Side-chain swaps in an antibody Fv against a GGDEF domain-containing protein

The target was a GGDEF domain-containing protein from Pseudomonadota: MSNQRLERLAATDPLTGAGNRRHFLEHIGAEIARAKRTGALLSLLSLDLDHFKDINDSRGHSVGDEVLRAFVRKCLEAIRPYDSVARVGGEEFMVLLPGATLDAACAVAKRLRSTIEGTALDVDAQPSVRVTISVGVSELGRDGDTLDGLLNVADQRLYRAKHEGRNRVIAA

The starting Fv, numbered sequentially along each chain, was: VH: QVQLVQSGAEVKKPGSSVKVSCKASGYTFDFFILNWVRQAPGQGLEWIGQIITIFDTTNYNAKFQGRVTITVDKSTTTAYMELSSLRSEDTAVYFCAGPRNIIPGHKGGYWGQGTTVTVSS VL: DIQMTQSPSSLSASVGDRVTITCKASQDIITFLAWYQQKPGKAPKFLIYYTSTRAWGVPDRFSGSGSGTDFTLTISSLQPEDFATYFCQQEEYTPSTFGQGTKLEIK

Predicted complex (target, then binder):
């Protein structure tokens, strides 16, 4: 097994190719420490696919898996080279935006939300699937100065997005 | 550490095609977003398109849609950009460039050394 | 497509000088602006992203500022290795577009 394959298995979600939870949390921790030393900016998105269980229930898990892969593909197309995406749960994702203010992060989140809403996701030999996402945004400093604090604020805002009607971004 | 090495300079006639290679060495090629950018003599940079290697997904600048094809050969860790129906305006240095890879925490900003393509009648 | 207009197109300066290069976008790009440095015969090198954040290994003498449509790259004390051409890039709209460049020459 090559070093490239070993790195991939240790750091990524095998279904989607996104970062895995463990590696992503280590990465955020390192980036927060760097940002504190340098005064650099940093923002975090917490995302869920809306009604993903319904897709699995109505179309089967194979279609659900294709939806997750297609979602990550759209994320990678939408984020900047220095941003990263990780799968942290079944339908839960996070995006790290080193150097981004809350306003810039919100713009990224809104662009991603709009792109996903406007795109019928291709699945093999089956009708295309439409999904939306809910997003919570947090910024280092403004919304806390620890990993747990940033995660908690982003998750609280994601929860609000879901309960205020889904398919939206909450940054305040 | 990722290193991007491109094929050598080419001289082409109008109407022909050129295929530039970009060989990646280092870890994580399967998790790589690779961009192609060109620079005409004395001009700025122009984005041509990209490939997300894990999905083989390409996105092209509309200006080049229909004339450009970006591909990868994962067995040789080499990406290719082919531009057809060449015109004198396509004379430029062509670069492959990438974020390091999509795995969090890896440094970005690697560029190939450039490939000069001259289109002359 | 979004036009990125740099000023000046060229600039002569001495080691130790403070220099300022500007970049204007034809539409509001918020803070989605990057700066690159390119030396003759070399590929561009990433300097700054999100308007003001220095890339890995970029010295403190490079700083960026601005928002909306007007952006600035500042080199606070020029070093011999800083003589190069500088480009801005917007990343808000597809296709991503670059300025025409500012050539910084030794006086």
């Amino acid at each position: 097994m090559s070093n490239q394959r070993l790195e991939r298995l240790a750091a990524t979600d095998p279904l989607t190719g996104a970062g895995n939870r463990r590696h992503f949390l280590e990465h955020i921790g390192a980036e927060i420490a760097r940002a504190k030393r340098t005064g650099a900016l940093l923002s975090l998105l917490s995302l869920d696919l809306d009604h993903f269980k319904d897709i699995n229930d109505s179309r089967g898990h194979s279609v659900g898996d294709e939806v997750l892969r297609a979602f990550v593909r759209k994320c990678l197309e939408a984020i900047r080279p220095y941003d990263s995406v990780a799968r942290v749960g079944g339908e839960e994702f996070m995006v790290l935006l080193p150097g981004a203010t809350l306003d810039a992060a919100c713009a990224v989140a809104k662009r991603l939300r709009s792109t996903i809403e406007g795109t019928a996701l291709d699945v093999d030999a089956q009708p295309s699937v439409r999904v939306t996402i809910s997003v919570g945004v947090s910024e280092l400093g403004r919304d806390g100065d620890t990993l747990d604090g940033l995660l908690n604020v982003a998750d609280q805002r994601l929860y609000r997005a879901k309960h205020e009607g889904r398919n939206r971004v909450i940054a305040a | 550490q990722v290193q991007l090495v491109q094929s050598g300079a080419e001289v082409k006639k109008p109407g022909s095609s050129v295929k530039v290679s970009c060989k990646a060495s280092g870890y994580t090629f399967d998790f790589f977003i690779l961009n192609w950018v060109r620079q005409a003599p004395g001009q700025g940079l122009e984005w041509i398109g990209q490939i997300i290697t894990i999905f083989d997904t390409t996105n092209y600048n509309a200006k080049f849609q229909g004339r450009v094809t970006i591909t990868v050969d994962k067995s040789t860790t080499t990406a290719y950009m082919e531009l057809s129906s060449l015109r004198s305006e396509d004379t430029a240095v062509y670069f492959c460039a990438g974020p390091r890879n999509i795995i969090p925490g890896h440094k970005g900003g690697y560029w190939g050394q450039g490939t000069t393509v001259t289109v002359s009648s | 497509d979004i036009q990125m207009t740099q000023s000046p197109s060229s600039l002569s300066a001495s080691v130790g000088d403070r220099v300022t290069i500007t970049c204007k976008a034809s539409q509001d790009i918020i803070t989605f602006l990057a700066w690159y440095q390119q030396k003759p015969g070399k590929a561009p090198k990433f300097l700054i992203y999100y308007t003001s954040t220095r890339a890995w290994g970029v010295p403190d003498r490079f700083s960026g500022s601005g928002s909306g449509t007007d952006f600035t790259l500042t080199i606070s004390s020029l070093q011999p290795e800083d003589f190069a051409t500088y480009f801005c890039q917007q990343e808000e709209y597809t296709p991503s577009t670059f300025g025409q460049g500012t050539k910084l020459e030794i006086k």

All structures and outcomes here were computed, and none was tested by experiment.

1. We began with VH F31H in CDR-H1, where the phenylalanine lay against the target's Arg8, Thr12 and Gly17. The swap boosted predicted affinity, and this design became the baseline. His31 rested only on Arg8. A smaller, polar ring may have suited that charged neighbor, though the contacts alone did not explain the gain.

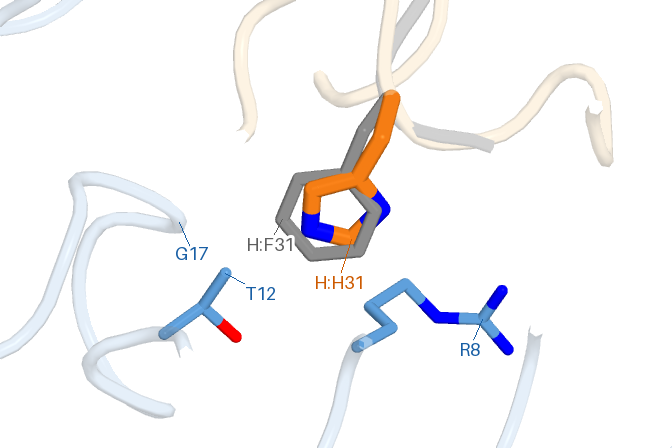
VH F31H beside target Arg8, Thr12 and Gly17, with the old side chain gray, the new one orange and target residues blue. Throughout, dashed lines are the polar contacts of just the one model drawn; a bond that most other predictions lack is treated as absent in the text.

2. Next came VH D30F/I54L/R100Q with VL Y50L. On the target, Asp30 formed a salt bridge with Arg8, Ile54 touched Gly17, Arg100 hydrogen-bonded to the Arg80 backbone, and Tyr50 to Asp83. Predicted association deteriorated sharply, and the baseline stayed. The Fv could not be placed reliably. Losing polar anchors was a plausible cause, but no swap could be singled out.

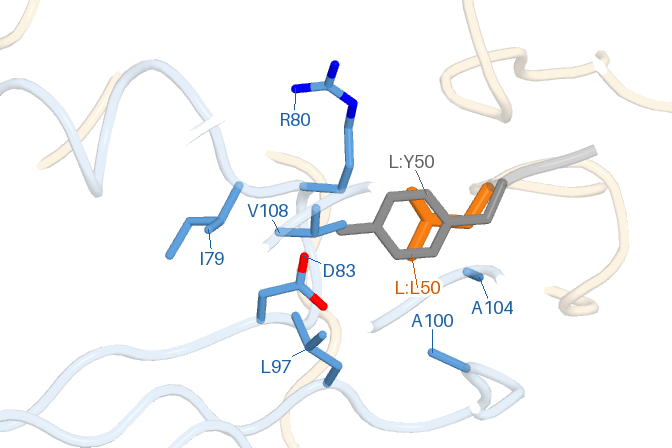
VL Y50L, laid onto the earlier pose, near target Arg80, Asp83 and Ala100.

3. This design combined VH I54M/P99S with VL T94R. Ile54 touched target Gly17, while Pro99 and Thr94, in the CDR3 loops, had no lasting contact. The swaps left a stronger predicted binder, our new baseline. Met54 spanned target Thr16 and Gly17, Ser99 met Pro81, and Arg94 hydrogen-bonded to the Glu77 backbone. VH Asn101 also gained bonds to the backbone of target Arg80 and Asp83. Longer side chains and a freer CDR-H3 may both have helped.

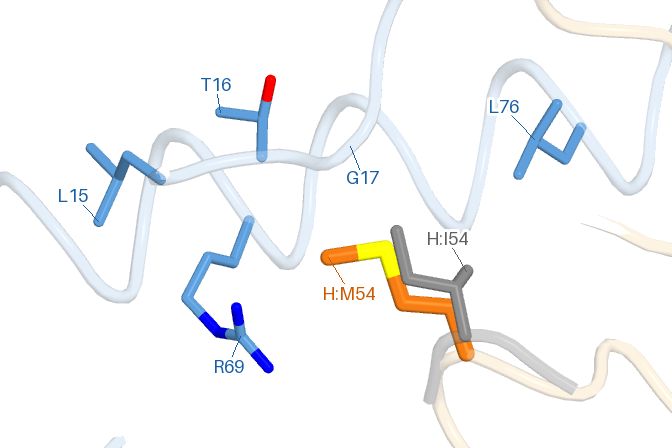
VH I54M near target Leu15, Thr16 and Gly17.

4. VH T57S trimmed a CDR-H2 threonine that leaned on target Arg73. Predicted affinity stayed about put, so the baseline kept threonine. Ser57 held that contact and added a hydrogen bond to target Glu77. Such a bond may have gained little over bonding to water.

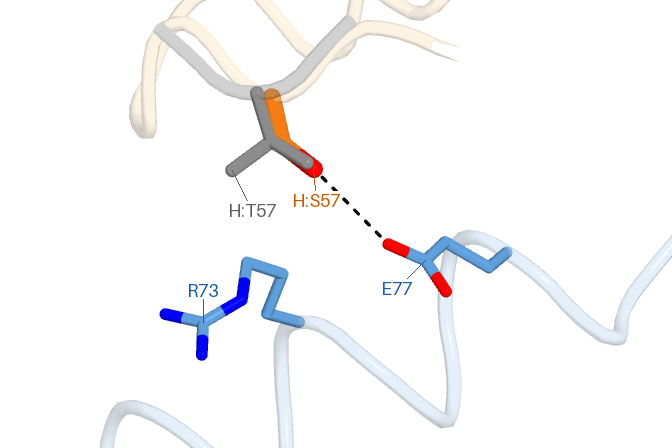
VH T57S with target Arg73 and Glu77.

5. We turned to VH G108T with VL Y50F/T53Q. Gly108 grazed target Pro81 and Tyr82. In CDR-L2, Tyr50 hydrogen-bonded to target Asp83 and covered Gly99, Ala100 and Ala104, while Thr53 touched Gly99. Modelled binding declined, and the swaps were dropped. Phe50 kept only target Gly99 and Ala100, Gln53 added Leu41, and Thr108 stayed marginal. The missing tyrosine hydroxyl was a likely, though unisolated, cause.

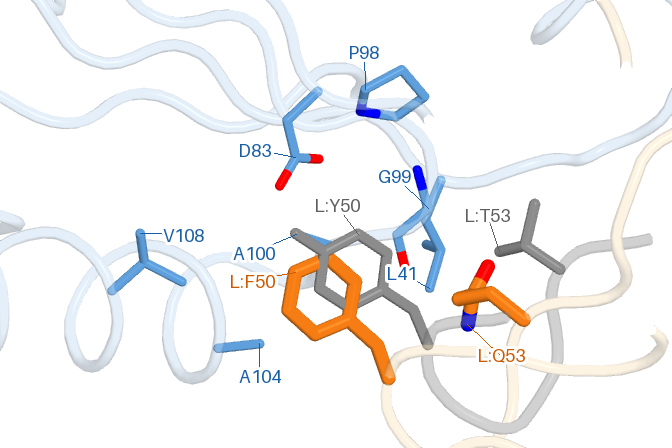
VL Y50F/T53Q near target Leu41, Asp83, Gly99 and Ala100.

6. Then came VH D30N/I102P/P104I with VL Y49D. Asp30 paired with target Arg8, and framework Tyr49 lay on Tyr82. In CDR-H3, Ile102 touched target Gly17, Ala18 and Leu76, and Pro104 touched His27. The prediction was for much weaker binding, so the baseline stood. No dependable complex emerged. Moving a proline could have reshaped CDR-H3, but a charge and an aromatic contact were removed too.

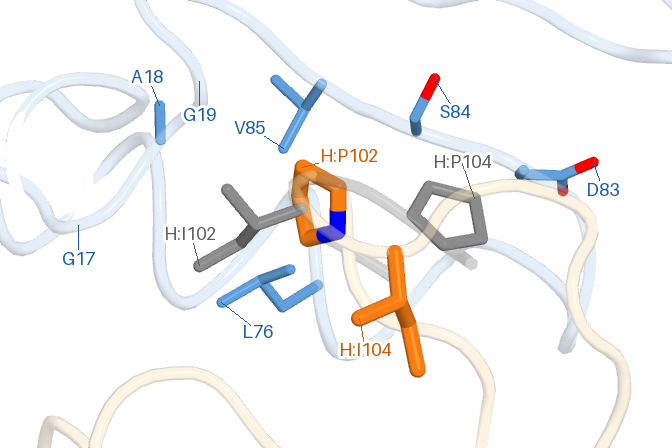
VH I102P/P104I near target Gly17, Ala18, Leu76 and Ser84.

7. This design carried VH G26M/I52N/P104Q with VL R54K. The Gly26 backbone bonded to target Gln4, Ile52 touched Leu76 and Glu77, Pro104 met His27, and Arg54 brushed Arg34 and Thr38. The swaps severely compromised predicted affinity and were discarded. The binding position became uncertain. Polar amides may have been poor substitutes for the nonpolar surfaces of Ile52 and Pro104.

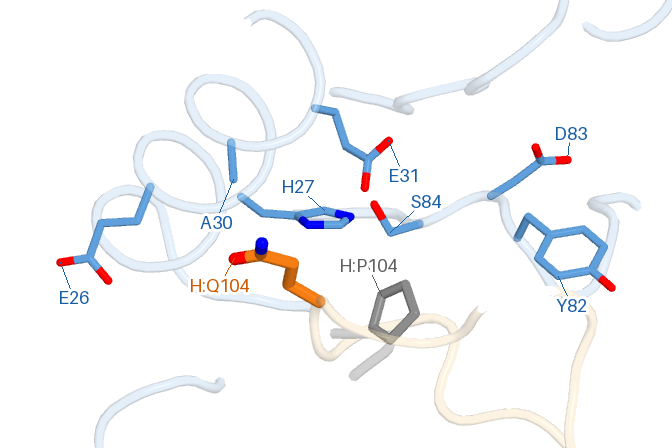
VH P104Q near target His27, Tyr82 and Ser84.

8. We next had VH S99A/I102F/I103Y with VL Y49Q. Ser99 touched target Pro81, Ile102 lay by Gly17, Ala18 and Leu76, Ile103 met Thr12, and Tyr49 met Tyr82. Modelled association deteriorated greatly, leaving the baseline in place. Ala99 kept its contact, but Phe102 shifted toward target Ser84 and Val85, Tyr103 to Arg8, and Gln49 to Arg80. VH Ile52 also lost target Leu76, suggesting that the bulky rings displaced neighboring loops.

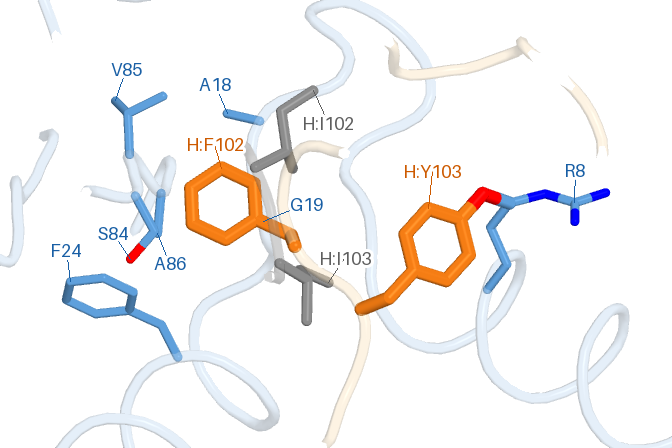
VH I102F/I103Y among target Arg8, Ala18, Gly19, Ser84 and Val85.

9. In VH Y27W/F55L/G108L with VL I30Q, only Phe55 had substantial contacts, lying along the target helix at Arg69, Val72 and Arg73. The others skimmed the surface. The result was a far weaker predicted binder, which was set aside. With no trustworthy placement, we could only suspect that leucine covered the helix less well than a flat ring.

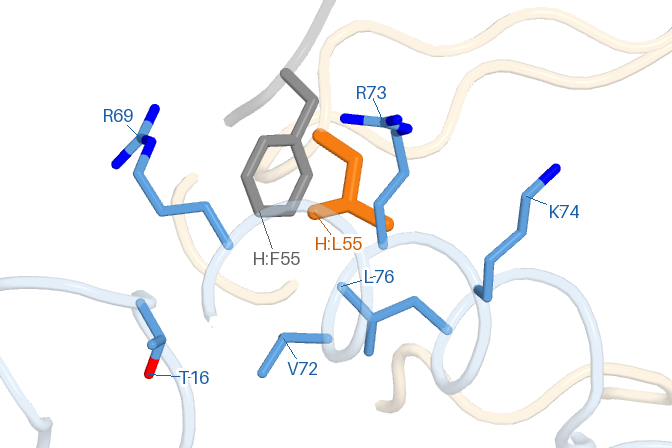
VH F55L, laid onto the earlier pose, beside target Arg69, Val72 and Arg73.

10. Next was VH Q50N/N101L with VL W56Q. Gln50 grazed target Glu77, and Trp56 rested on Arg34. Asn101 hydrogen-bonded to the target backbone at Arg80, Asp83 and Val85. Predicted affinity decreased steeply, and we kept the baseline. Leu101 touched only target Leu76, Asn50 lost contact, and Gln56 scarcely reached Arg34. Leucine's side chain cannot hydrogen-bond, so the lost network probably mattered.

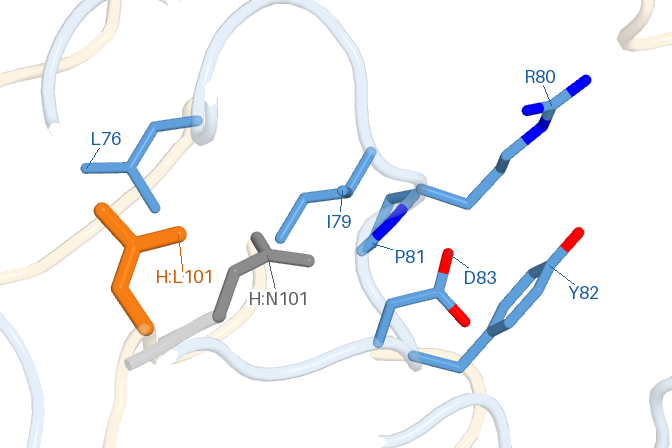
VH N101L near target Leu76, Arg80, Pro81 and Asp83.

11. VH S99Q/P104F with VL Y50I replaced the residues meeting target Pro81, His27 and Asp83, respectively. Computed binding declined heavily, and nothing was carried forward. The Fv found no convincing seat. Larger side chains may have crowded CDR-H3, while isoleucine offered neither tyrosine's ring nor its hydroxyl.

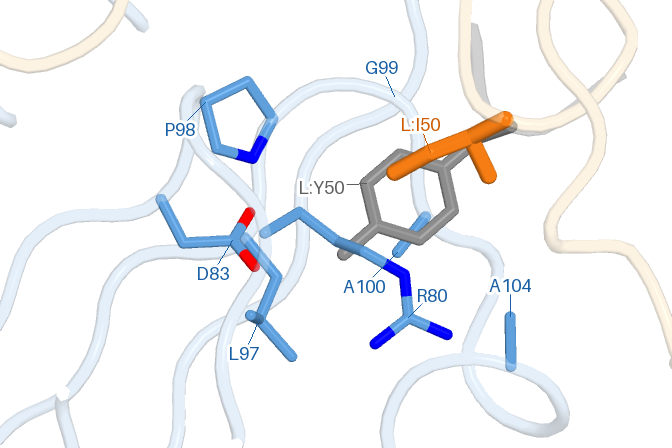
VL Y50I near target Asp83, Gly99 and Ala100.

12. This design joined VH I33L to VL F32D/Y49L. Ile33 touched target Leu76 and Tyr49 touched Tyr82, while Phe32 in CDR-L1 covered Arg80, Ala104, Ala107 and Val108. Binding was predicted to weaken, so the baseline remained. Both leucines kept their partners, and Asp32 formed a salt bridge with target Arg80 but left the helix. The charge pair apparently did not repay the lost nonpolar contact.

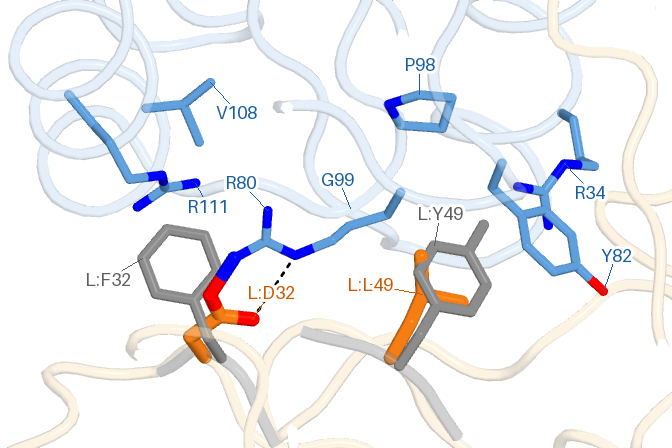
VL F32D/Y49L near target Arg80, Tyr82 and Val108.

13. We then had VH I52L with VL F32L/Y50L/R54E. Ile52 sat on target Leu76 and Glu77, Phe32 and Tyr50 flanked Ala104, and Arg54 brushed Arg34. The swaps badly compromised predicted affinity and were not kept. The modelled arrangement was unreliable. Removing both neighboring rings may have left too little surface against the target.

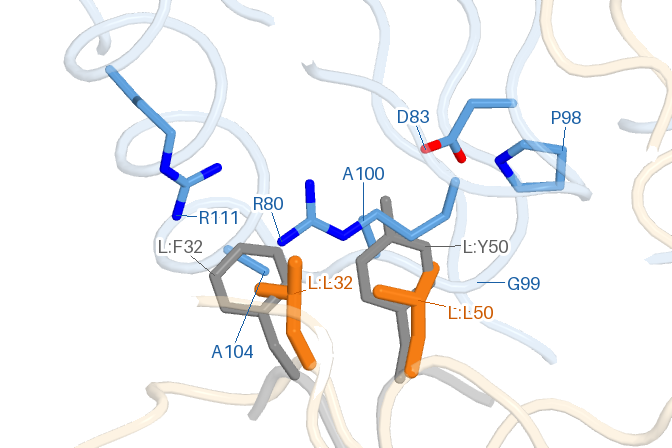
VL F32L/Y50L, laid onto the earlier pose, near target Arg80, Asp83 and Ala104.

14. VH T28S altered a CDR-H1 threonine hydrogen-bonded to target Arg8. Predicted association seemed to hold, and the baseline was unchanged. Ser28 only grazed target Gln4 and Arg8, suggesting that this bond contributed little.

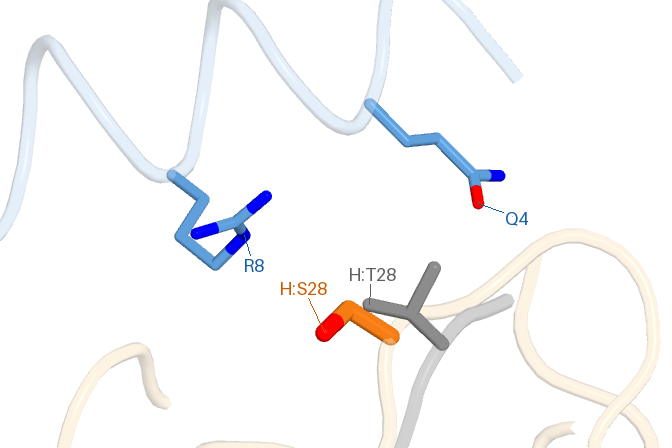
VH T28S with target Gln4 and Arg8.

15. This design combined VH I102Q/H106K/K107I with VL E92D. Ile102 touched target Gly17, Ala18 and Leu76, His106 and Lys107 had no stable partners, and Glu92 paired with Arg111. The swaps left a stronger predicted binder, which became the baseline. Gln102 kept those contacts and added hydrogen bonds to the target backbone at Gly17 and Gly19. Ile107 reached target Tyr82, Asp92 kept the salt bridge and added backbone bonds to Arg80 and Arg111, and Lys106 stayed free. Glutamine plausibly suited a partly polar site, but the credit belonged to the set.

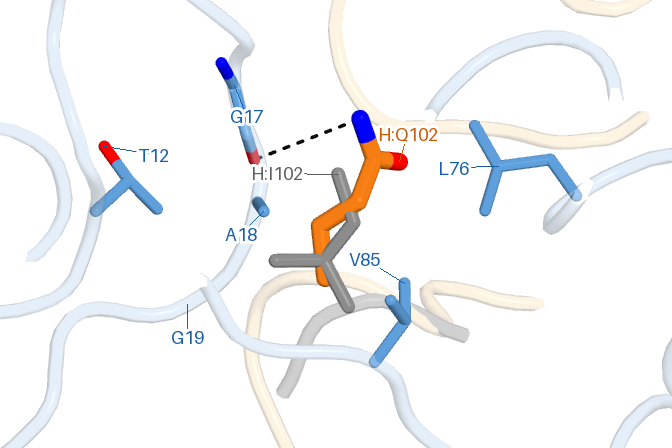
VH I102Q among target Gly17, Ala18, Gly19 and Leu76.

The best design carried VH F31H/I54M/P99S/I102Q/H106K/K107I and VL E92D/T94R. It had a confidently modelled interface and was predicted to bind far better than the start: VH: QVQLVQSGAEVKKPGSSVKVSCKASGYTFDHFILNWVRQAPGQGLEWIGQIITMFDTTNYNAKFQGRVTITVDKSTTTAYMELSSLRSEDTAVYFCAGSRNQIPGKIGGYWGQGTTVTVSS VL: DIQMTQSPSSLSASVGDRVTITCKASQDIITFLAWYQQKPGKAPKFLIYYTSTRAWGVPDRFSGSGSGTDFTLTISSLQPEDFATYFCQQEDYRPSTFGQGTKLEIK

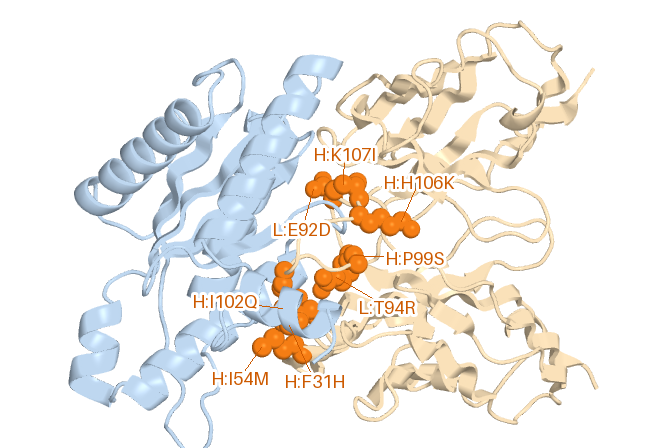
The final complex, with the target pale blue, the Fv pale orange and side chains that differ from the start as orange spheres.

So what did this target want? The predictions favored hydrogen bonds to its exposed backbone, from VH Asn101 along Arg80 to Val85, VH Gln102 at Gly17 and Gly19, and VL Arg94 at Glu77. They favored nonpolar cover on its helices, with VH Ile33, Ile52 and Phe55 around Leu76 and VL Phe32 at Ala107 and Val108. VL Tyr49 and VH Ile107 met target Tyr82, VL Tyr50 supplied a hydroxyl to Asp83, and the acidic VH Asp30 and VL Asp92 paired with Arg8 and Arg111. Histidine was preferred to phenylalanine at VH 31, while serine or threonine served at VH 28 and 57.

The predictions argued against replacing VH Asn101, VH Pro104 or VL Phe32, Tyr49 and Tyr50, and against a ring at VH 102. Those swaps always came with others, so each warning remained an inference.